# Changing a nanobody against a YgiT-type zinc finger protein

The target was the YgiT-type zinc finger domain-containing protein from Viridibacillus.

Target sequence: MICGKCDCEKKPALVVQNFKLNGGELHIQNIPSSLCDCDVWIAPSIRMELQRYATENSHLQGIHNISFEEI

Starting nanobody, numbered sequentially along the chain: QVQLVESGGGMVQPGGSLRLSCAASGFTIEDYDTSWVRRAPGKGPEWVSTIKADGGSKDYADSVKGRFTISRDNAKNTLYLQMNSLKPEDTALYYCAKHPEEQDLEVIYWGQGTQVTVSS

In silico complex, binder last:
């Protein structure tokens, strides 16, 4: 994938996203992404899965860490 | 309120063509990255194509490059996917999606989807 801003090739990377819940936080790790010096891109298909999981678990309390592979 | 309504799906034979439409409301389509995502039976969502804000660059999954073309009509606030040389593996429910302006700050939105079935 070529970055539209800097015209360099984005490389595979793993990133973390943190979601606020109703009284807790969800930290999802090892999220597949494409990365270059000027941009990070998480595919909409992956974002849909992240959002589904956060919604399904919106009632969890405290800080929860999970790998993307497990959602 | 953000709303996306996909249409244009149907049944076609292998090698056929379809054009999908996504009518957007509640936001100006040219101001956001927008994408097509598909979900085949029994599988998770798969990214198909993205068109960047400002009429910018287009990107495609390797499996559809050269066969599918993403476009938009800003006057009609509508996103399109022209699908040519369709294969049975393109059979899926196709969604259009609105990316957030900031990757970390807002939710992604998508519609109910439109079914594409490629079968002889």
């Amino acid at each position: 994938m070529i970055c539209g801003k800097c015209d360099c090739e984005k490389k595979p990377a793993l990133v973390v996203q943190n979601f606020k819940l109703n009284g807790g936080e969800l930290h999802i790790q090892n999220i597949p992404s494409s990365l270059c010096d000027c941009d990070v891109w998480i595919a909409p298909s992956i974002r849909m899965e992240l959002q589904r999981y956060a919604t399904e678990n919106s009632h969890l309390q405290g800080i929860h860490n999970i790998s993307f592979e497990e959602i | 309120q953000v709303q996306l309504v996909e249409s244009g799906g149907g049944m076609v034979q292998p090698g056929g063509s379809l054009r999908l439409s996504c009518a957007a409301s509640g936001f100006t389509i040219e101001d956001y990255d927008t994408s097509w995502v598909r979900r085949a039976p029994g599988k998770g969502p798969e990214w198909v194509s993205t068109i960047k804000a400002d009429g910018g660059s287009k990107d495609y999954a390797d499996s559809v490059k050269g066969r599918f073309t993403i476009s938009r009509d800003n006057a009609k606030n509508t996103l399109y996917l022209q699908m040519n040389s369709l294969k049975p593996e393109d059979t899926a429910l196709y969604y259009c999606a609105k990316h957030p302006e900031e990757q970390d700050l807002e939710v992604i939105y998508w519609g109910q989807g439109t079914q594409v079935t490629v079968s002889s």

All structures and binding changes here were predicted by computation, not measured.

## The binding loops

The first mutant changed the binder's Ser57 to Arg in CDR2 and Val107 to Thr in CDR3. Ser57 had grazed target Gly4, and Val107 had rested against target Gln51. Compared with the start, the mutant was predicted to bind tighter, and both changes were kept. Arg57 lay against target Ile2 and hydrogen-bonded to its backbone, while Thr107 only brushed Gln51. Arginine's reach may have helped, but neither change was tested alone.

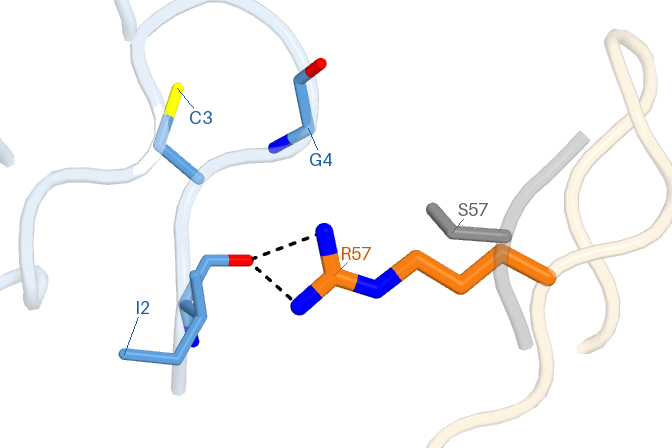
Ser57 to Arg, with the old side chain in gray, the new one in orange, and target Ile2, Cys3 and Gly4 in blue. The close-ups each come from a single predicted structure, whose polar contacts are dashed; the text goes by what most predictions agree on, which may be fewer bonds.

Next came Ser35 to Asp, at a CDR1 position against target Pro44, and Arg57 to Gln, at the contact with target Ile2. Put simply, the pair made the modelled binder stick far less tightly. No reliable pose emerged, so contacts could not explain the loss.

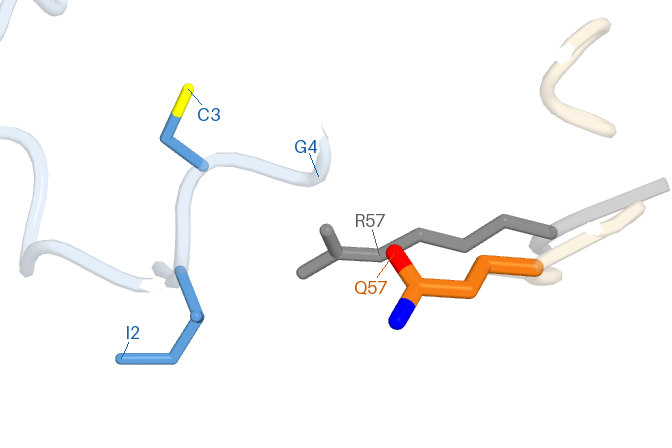
Arg57 to Gln near target Ile2, Cys3 and Gly4.

His99 to Asp and Leu105 to Ile both altered CDR3. His99 had leaned on target Trp41 and Pro44, while Leu105 had skimmed target Gln17 and Arg47. The predicted outcome was a large gain of affinity, making this the best design so far. Asp99 kept only a faint contact with Pro44, but Ile105 formed backbone hydrogen bonds with Gln17 and Arg47. Binder Glu106 and Trp110 also settled against target Phe19 and Gln51, respectively. Together the changes seem to have seated the loop better.

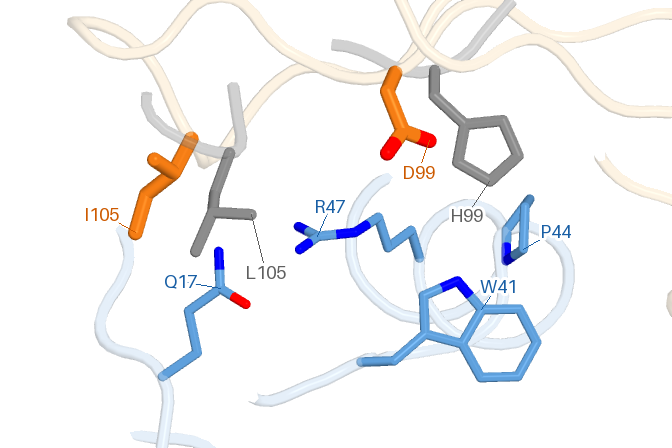
Leu105 to Ile and His99 to Asp, with target Gln17, Trp41, Pro44 and Arg47.

Arg57 to Tyr and Glu106 to Pro replaced the residues that bonded to target Ile2 and touched target Phe19. They yielded a binder expected to grip less firmly than the best design so far. Tyr57 met target Gly4, and Pro106 met target Phe19 and Ala54, but binder Ile105 lost both backbone bonds. Proline's rigid ring may have bent the loop out of position.

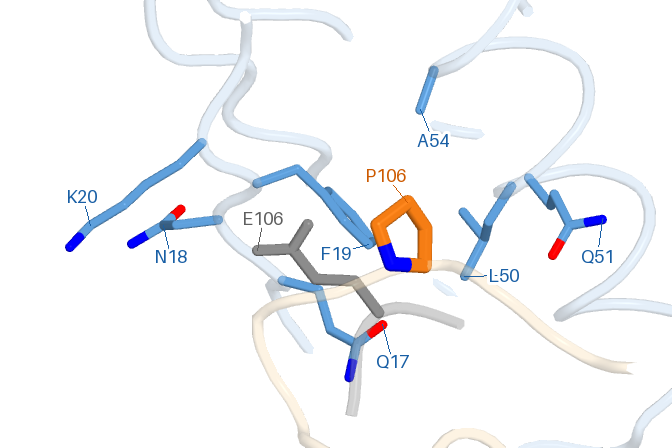
Glu106 to Pro among target residues including Gln17, Phe19 and Ala54.

## The target's helix and N-terminus

Ile108 to Glu changed a CDR3 residue that had nestled against Pro44, Arg47 and Met48 on the target's helix and made a backbone hydrogen bond with Gln51. Predicted affinity stood far below that of the best design so far. Glu108 hardly reached Gln51, and binder Ile105 lost its bonds too. A charged carboxylate probably suited the greasy proline and methionine surface poorly.

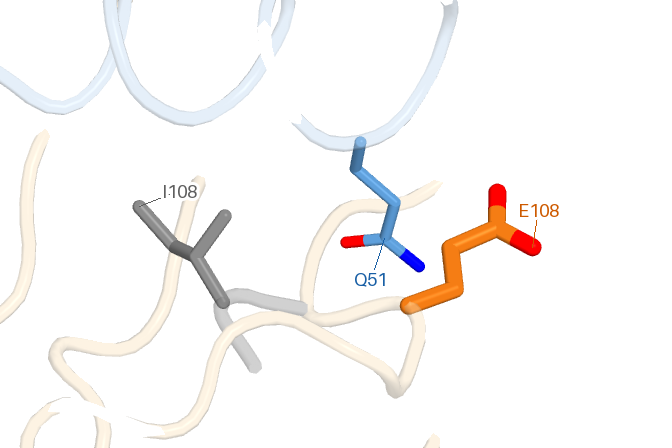
Ile108 to Glu near target Gln51, with the old binder laid onto the new pose.

Arg57 to Glu reversed the charge of the residue bonded to target Ile2. By the prediction, this was probably a neutral change, and Arg57 stayed. Glu57 gave up the bond and merely brushed target Gly4, suggesting that neither the bond nor the positive charge was worth much.

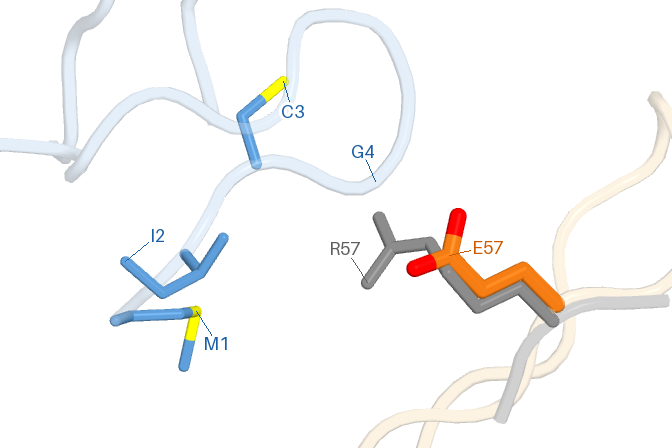
Arg57 to Glu beside target Met1, Ile2, Cys3 and Gly4.

Another mutant combined Arg57 to Pro, at that same bond, with Ile108 to Arg, against the target's helix. Versus the best design so far, it was computed to bind far more weakly. The pose shifted, leaving Pro57 without a stable contact and Arg108 just grazing target Gln51. Lost hydrophobic packing at 108 was a likely cause, though the proline may have contributed.

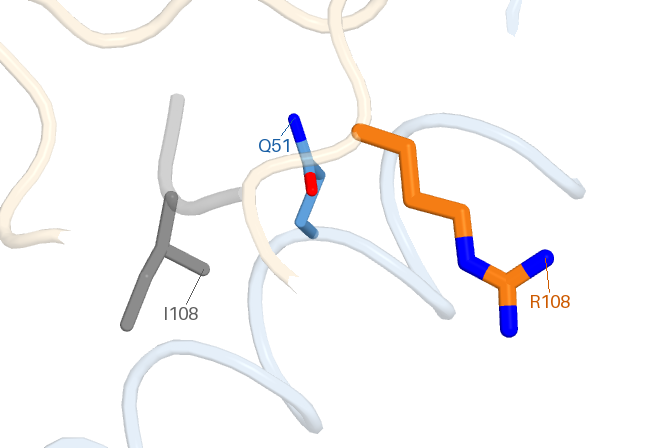
Ile108 to Arg near target Gln51, with the old binder overlaid on the new pose.

In CDR2, Thr50 to Phe came with Arg57 to Gln. Thr50 had lightly touched target Trp41 and Pro44, and Arg57 had bonded to target Ile2. In short, the binder was predicted to stick less tightly. Phe50 pressed against Trp41, while Gln57 only skimmed target Ile2 and Gly4. The new ring may have been too bulky, but the contacts did not settle which change hurt.

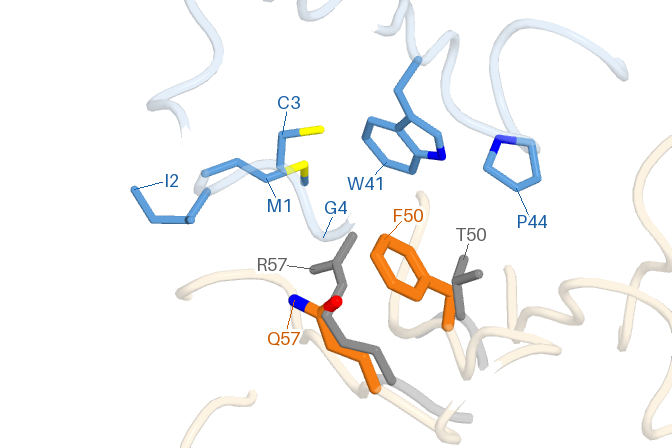
Arg57 to Gln and Thr50 to Phe, with target residues including Ile2, Gly4, Trp41 and Pro44.

## CDR1 and CDR3

Ser35 to Met and Glu106 to Asp altered the binder's contacts with target Pro44 and Phe19, respectively. The resulting binder was expected to grip far less firmly. Its pose was too uncertain to read, so crowding by the larger methionine remained only a guess.

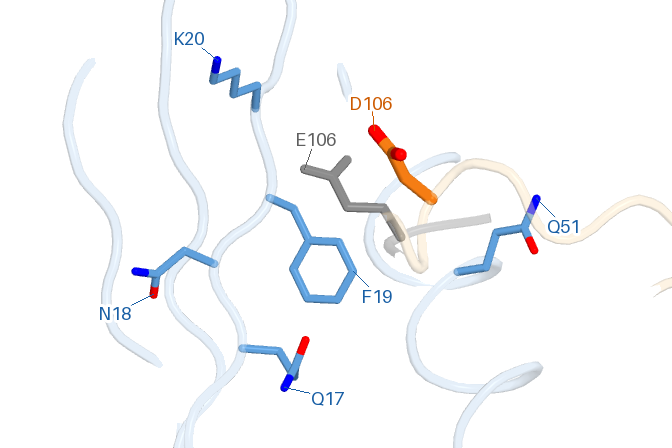
Glu106 to Asp near target Gln17, Asn18, Phe19, Lys20 and Gln51.

Ile108 to His put an imidazole ring where isoleucine had met target Pro44, Arg47 and Met48. Computed affinity fell far below that of the best design so far. The pose shifted, His108 found no lasting contact, and binder Ile105 lost its backbone bonds. A flat, polar ring apparently could not stand in for a branched hydrocarbon.

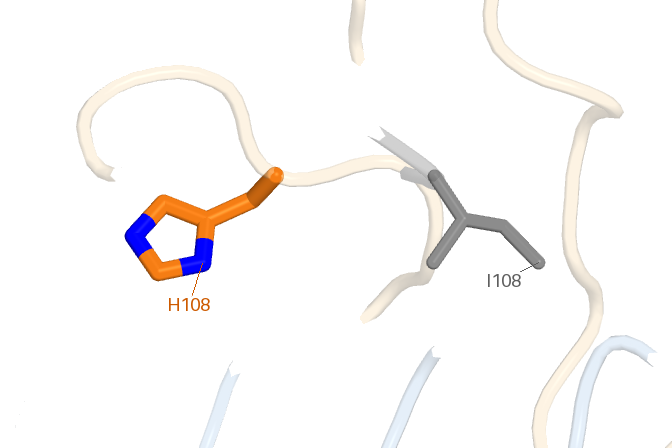
Ile108 to His, with the old binder laid onto the new pose and no target residue close enough to draw.

Ile105 to Glu changed the residue that made backbone bonds with target Gln17 and Arg47. The prediction pointed to a worse binder. Glu105 held no steady contact, and neighboring Glu106 came off target Phe19. Although the bonds involved the backbone, the side chain probably helped position the loop to make them.

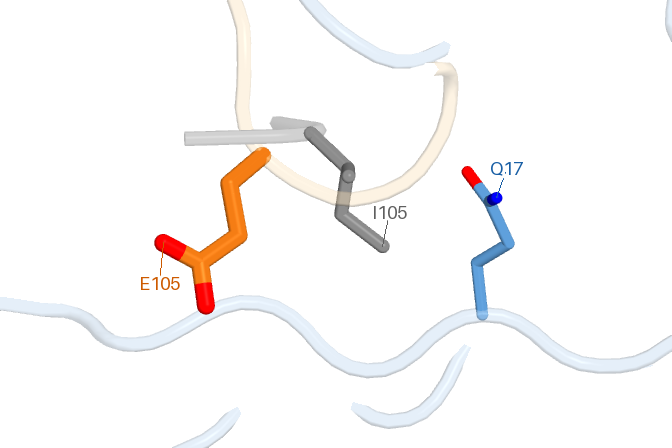
Ile105 to Glu beside target Gln17.

Ser35 to Tyr enlarged the small residue lying against target Pro44. Put simply, it made the modelled binder stick far less tightly. Tyr35 still touched Pro44 and added a hydrogen bond to target Arg47, which also formed a salt bridge with binder Asp99. However, CDR3 lost Ile105's bond to target Gln17 and Glu106's contact with target Phe19. The ring likely disturbed the loop at a cost that the new bonds could not repay.

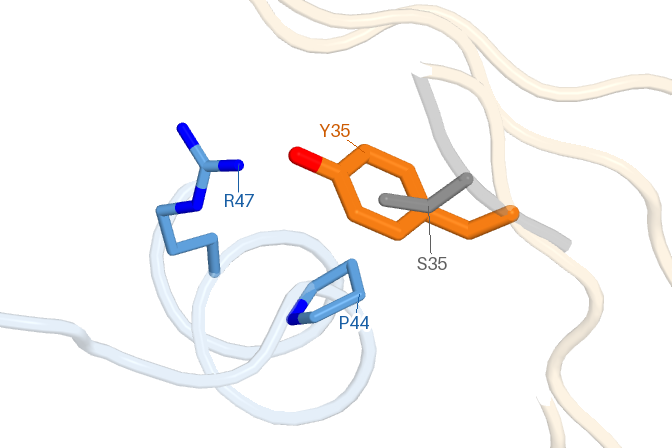
Ser35 to Tyr with target Pro44 and Arg47.

Thr107 to Leu and Ile108 to Val changed adjacent residues, the first grazing target Gln51 and the second set against the helix. The predicted outcome was a large loss of affinity. Leu107 made fuller contact with Gln51. Val108 kept the backbone bond and the contact with target Arg47, but lost target Pro44 and Met48, and binder Ile105 lost both bonds. Valine may have been one carbon too small, although its effect was not isolated.

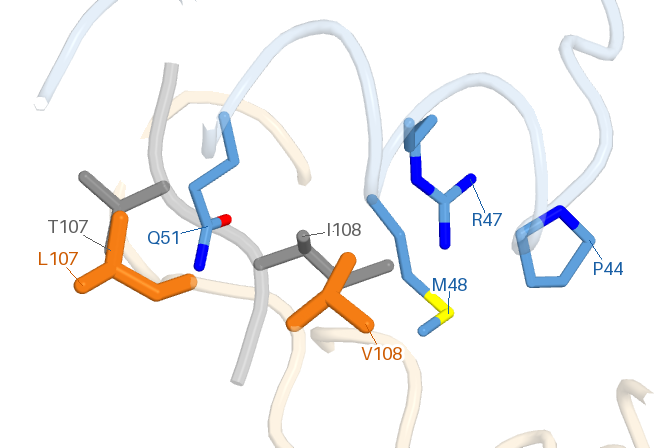
Ile108 to Val and Thr107 to Leu, with target Pro44, Arg47, Met48 and Gln51.

Arg57 to Thr and Glu106 to Arg replaced the partners of target Ile2 and Phe19. They yielded a binder predicted to grip far less firmly. Thr57 had no stable partner, and Arg106 bonded to the backbone of target Lys20 while Ile105's bonds disappeared. Since position 57 had tolerated glutamate, the disturbance in CDR3 seemed the likelier cause.

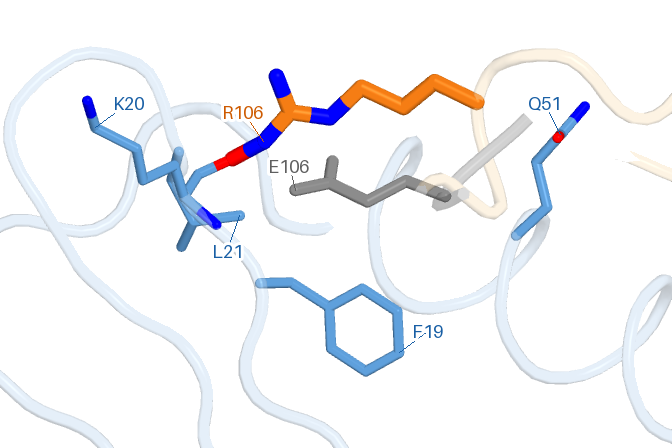
Glu106 to Arg near target Phe19, Lys20, Leu21 and Gln51, with the old binder overlaid on the new pose.

Ser35 to Tyr returned alongside Thr107 to Ile, at the contact with target Pro44 and the light touch on target Gln51. Expected affinity stood far below that of the best design so far. Both contacts persisted and Asp99's salt bridge reappeared, but binder Pro100 left target Arg47 and Ile105 lost both bonds. Tyrosine alone had been costly, so it probably accounted for much of this loss.

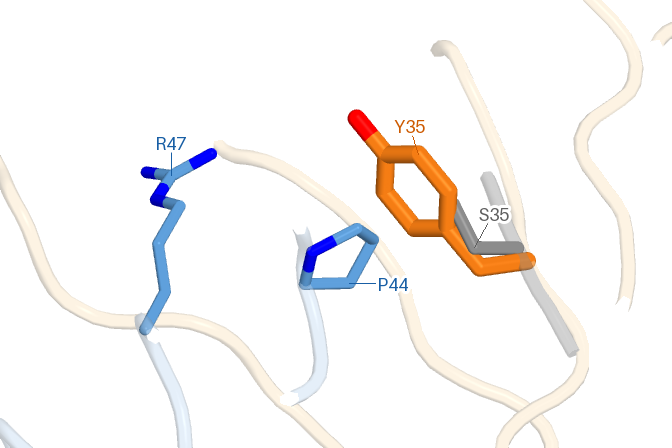
Ser35 to Tyr beside target Pro44 and Arg47.

## CDR2 and target Trp41

Lys52 to His changed a CDR2 residue that had only brushed target Trp41. The prediction pointed to a better binder, and the change was kept. His52 rested against Trp41, and binder Trp47 gained contact with target Ala43, though binder Trp110 left target Gln51. A compact ring probably matched tryptophan's flat surface better than a flexible, charged lysine did.

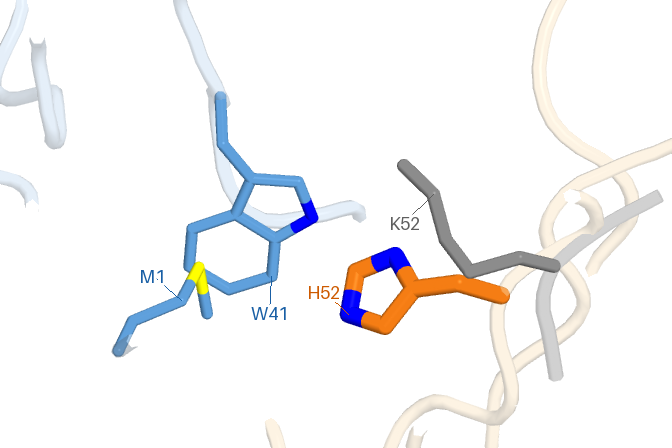
Lys52 to His with target Met1 and Trp41.

## The whole interface

That mutant was the best overall, predicted to bind far better than the start. It carried Lys52 to His, Ser57 to Arg, His99 to Asp, Leu105 to Ile and Val107 to Thr.

Final sequence: QVQLVESGGGMVQPGGSLRLSCAASGFTIEDYDTSWVRRAPGKGPEWVSTIHADGGRKDYADSVKGRFTISRDNAKNTLYLQMNSLKPEDTALYYCAKDPEEQDIETIYWGQGTQVTVSS

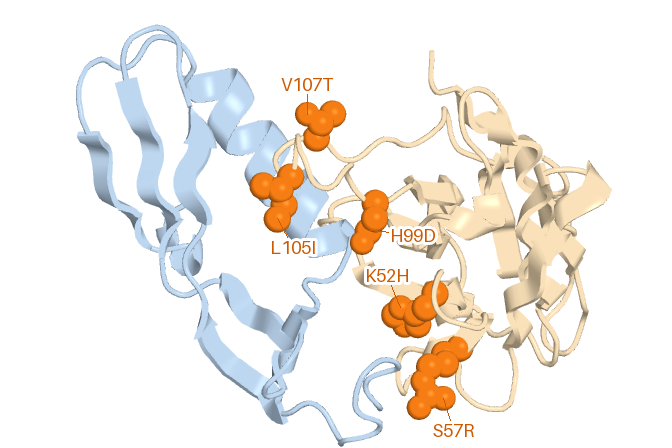
The final complex, with the target in pale blue, the binder in pale orange and the side chains that differ from the start as orange spheres.

The predictions favored a close hydrophobic fit to the target's helix around Pro44 and Met48. Binder Ile108 was central, alongside the framework residues Val37, Pro45, Trp47 and Trp110, which were never varied. They also favored a CDR3 with Asp99, Ile105 and Glu106, in which Ile105 made backbone bonds with target Gln17 and Arg47 and Glu106 lay against target Phe19. Small serine suited position 35, and a histidine ring suited position 52, while position 57 accepted either charge.

The changes to avoid, by these predictions, were charged, polar or smaller residues at 108, bulk at 35 and glutamate at 105. New contacts elsewhere never made up for losing the backbone bonds at Ile105.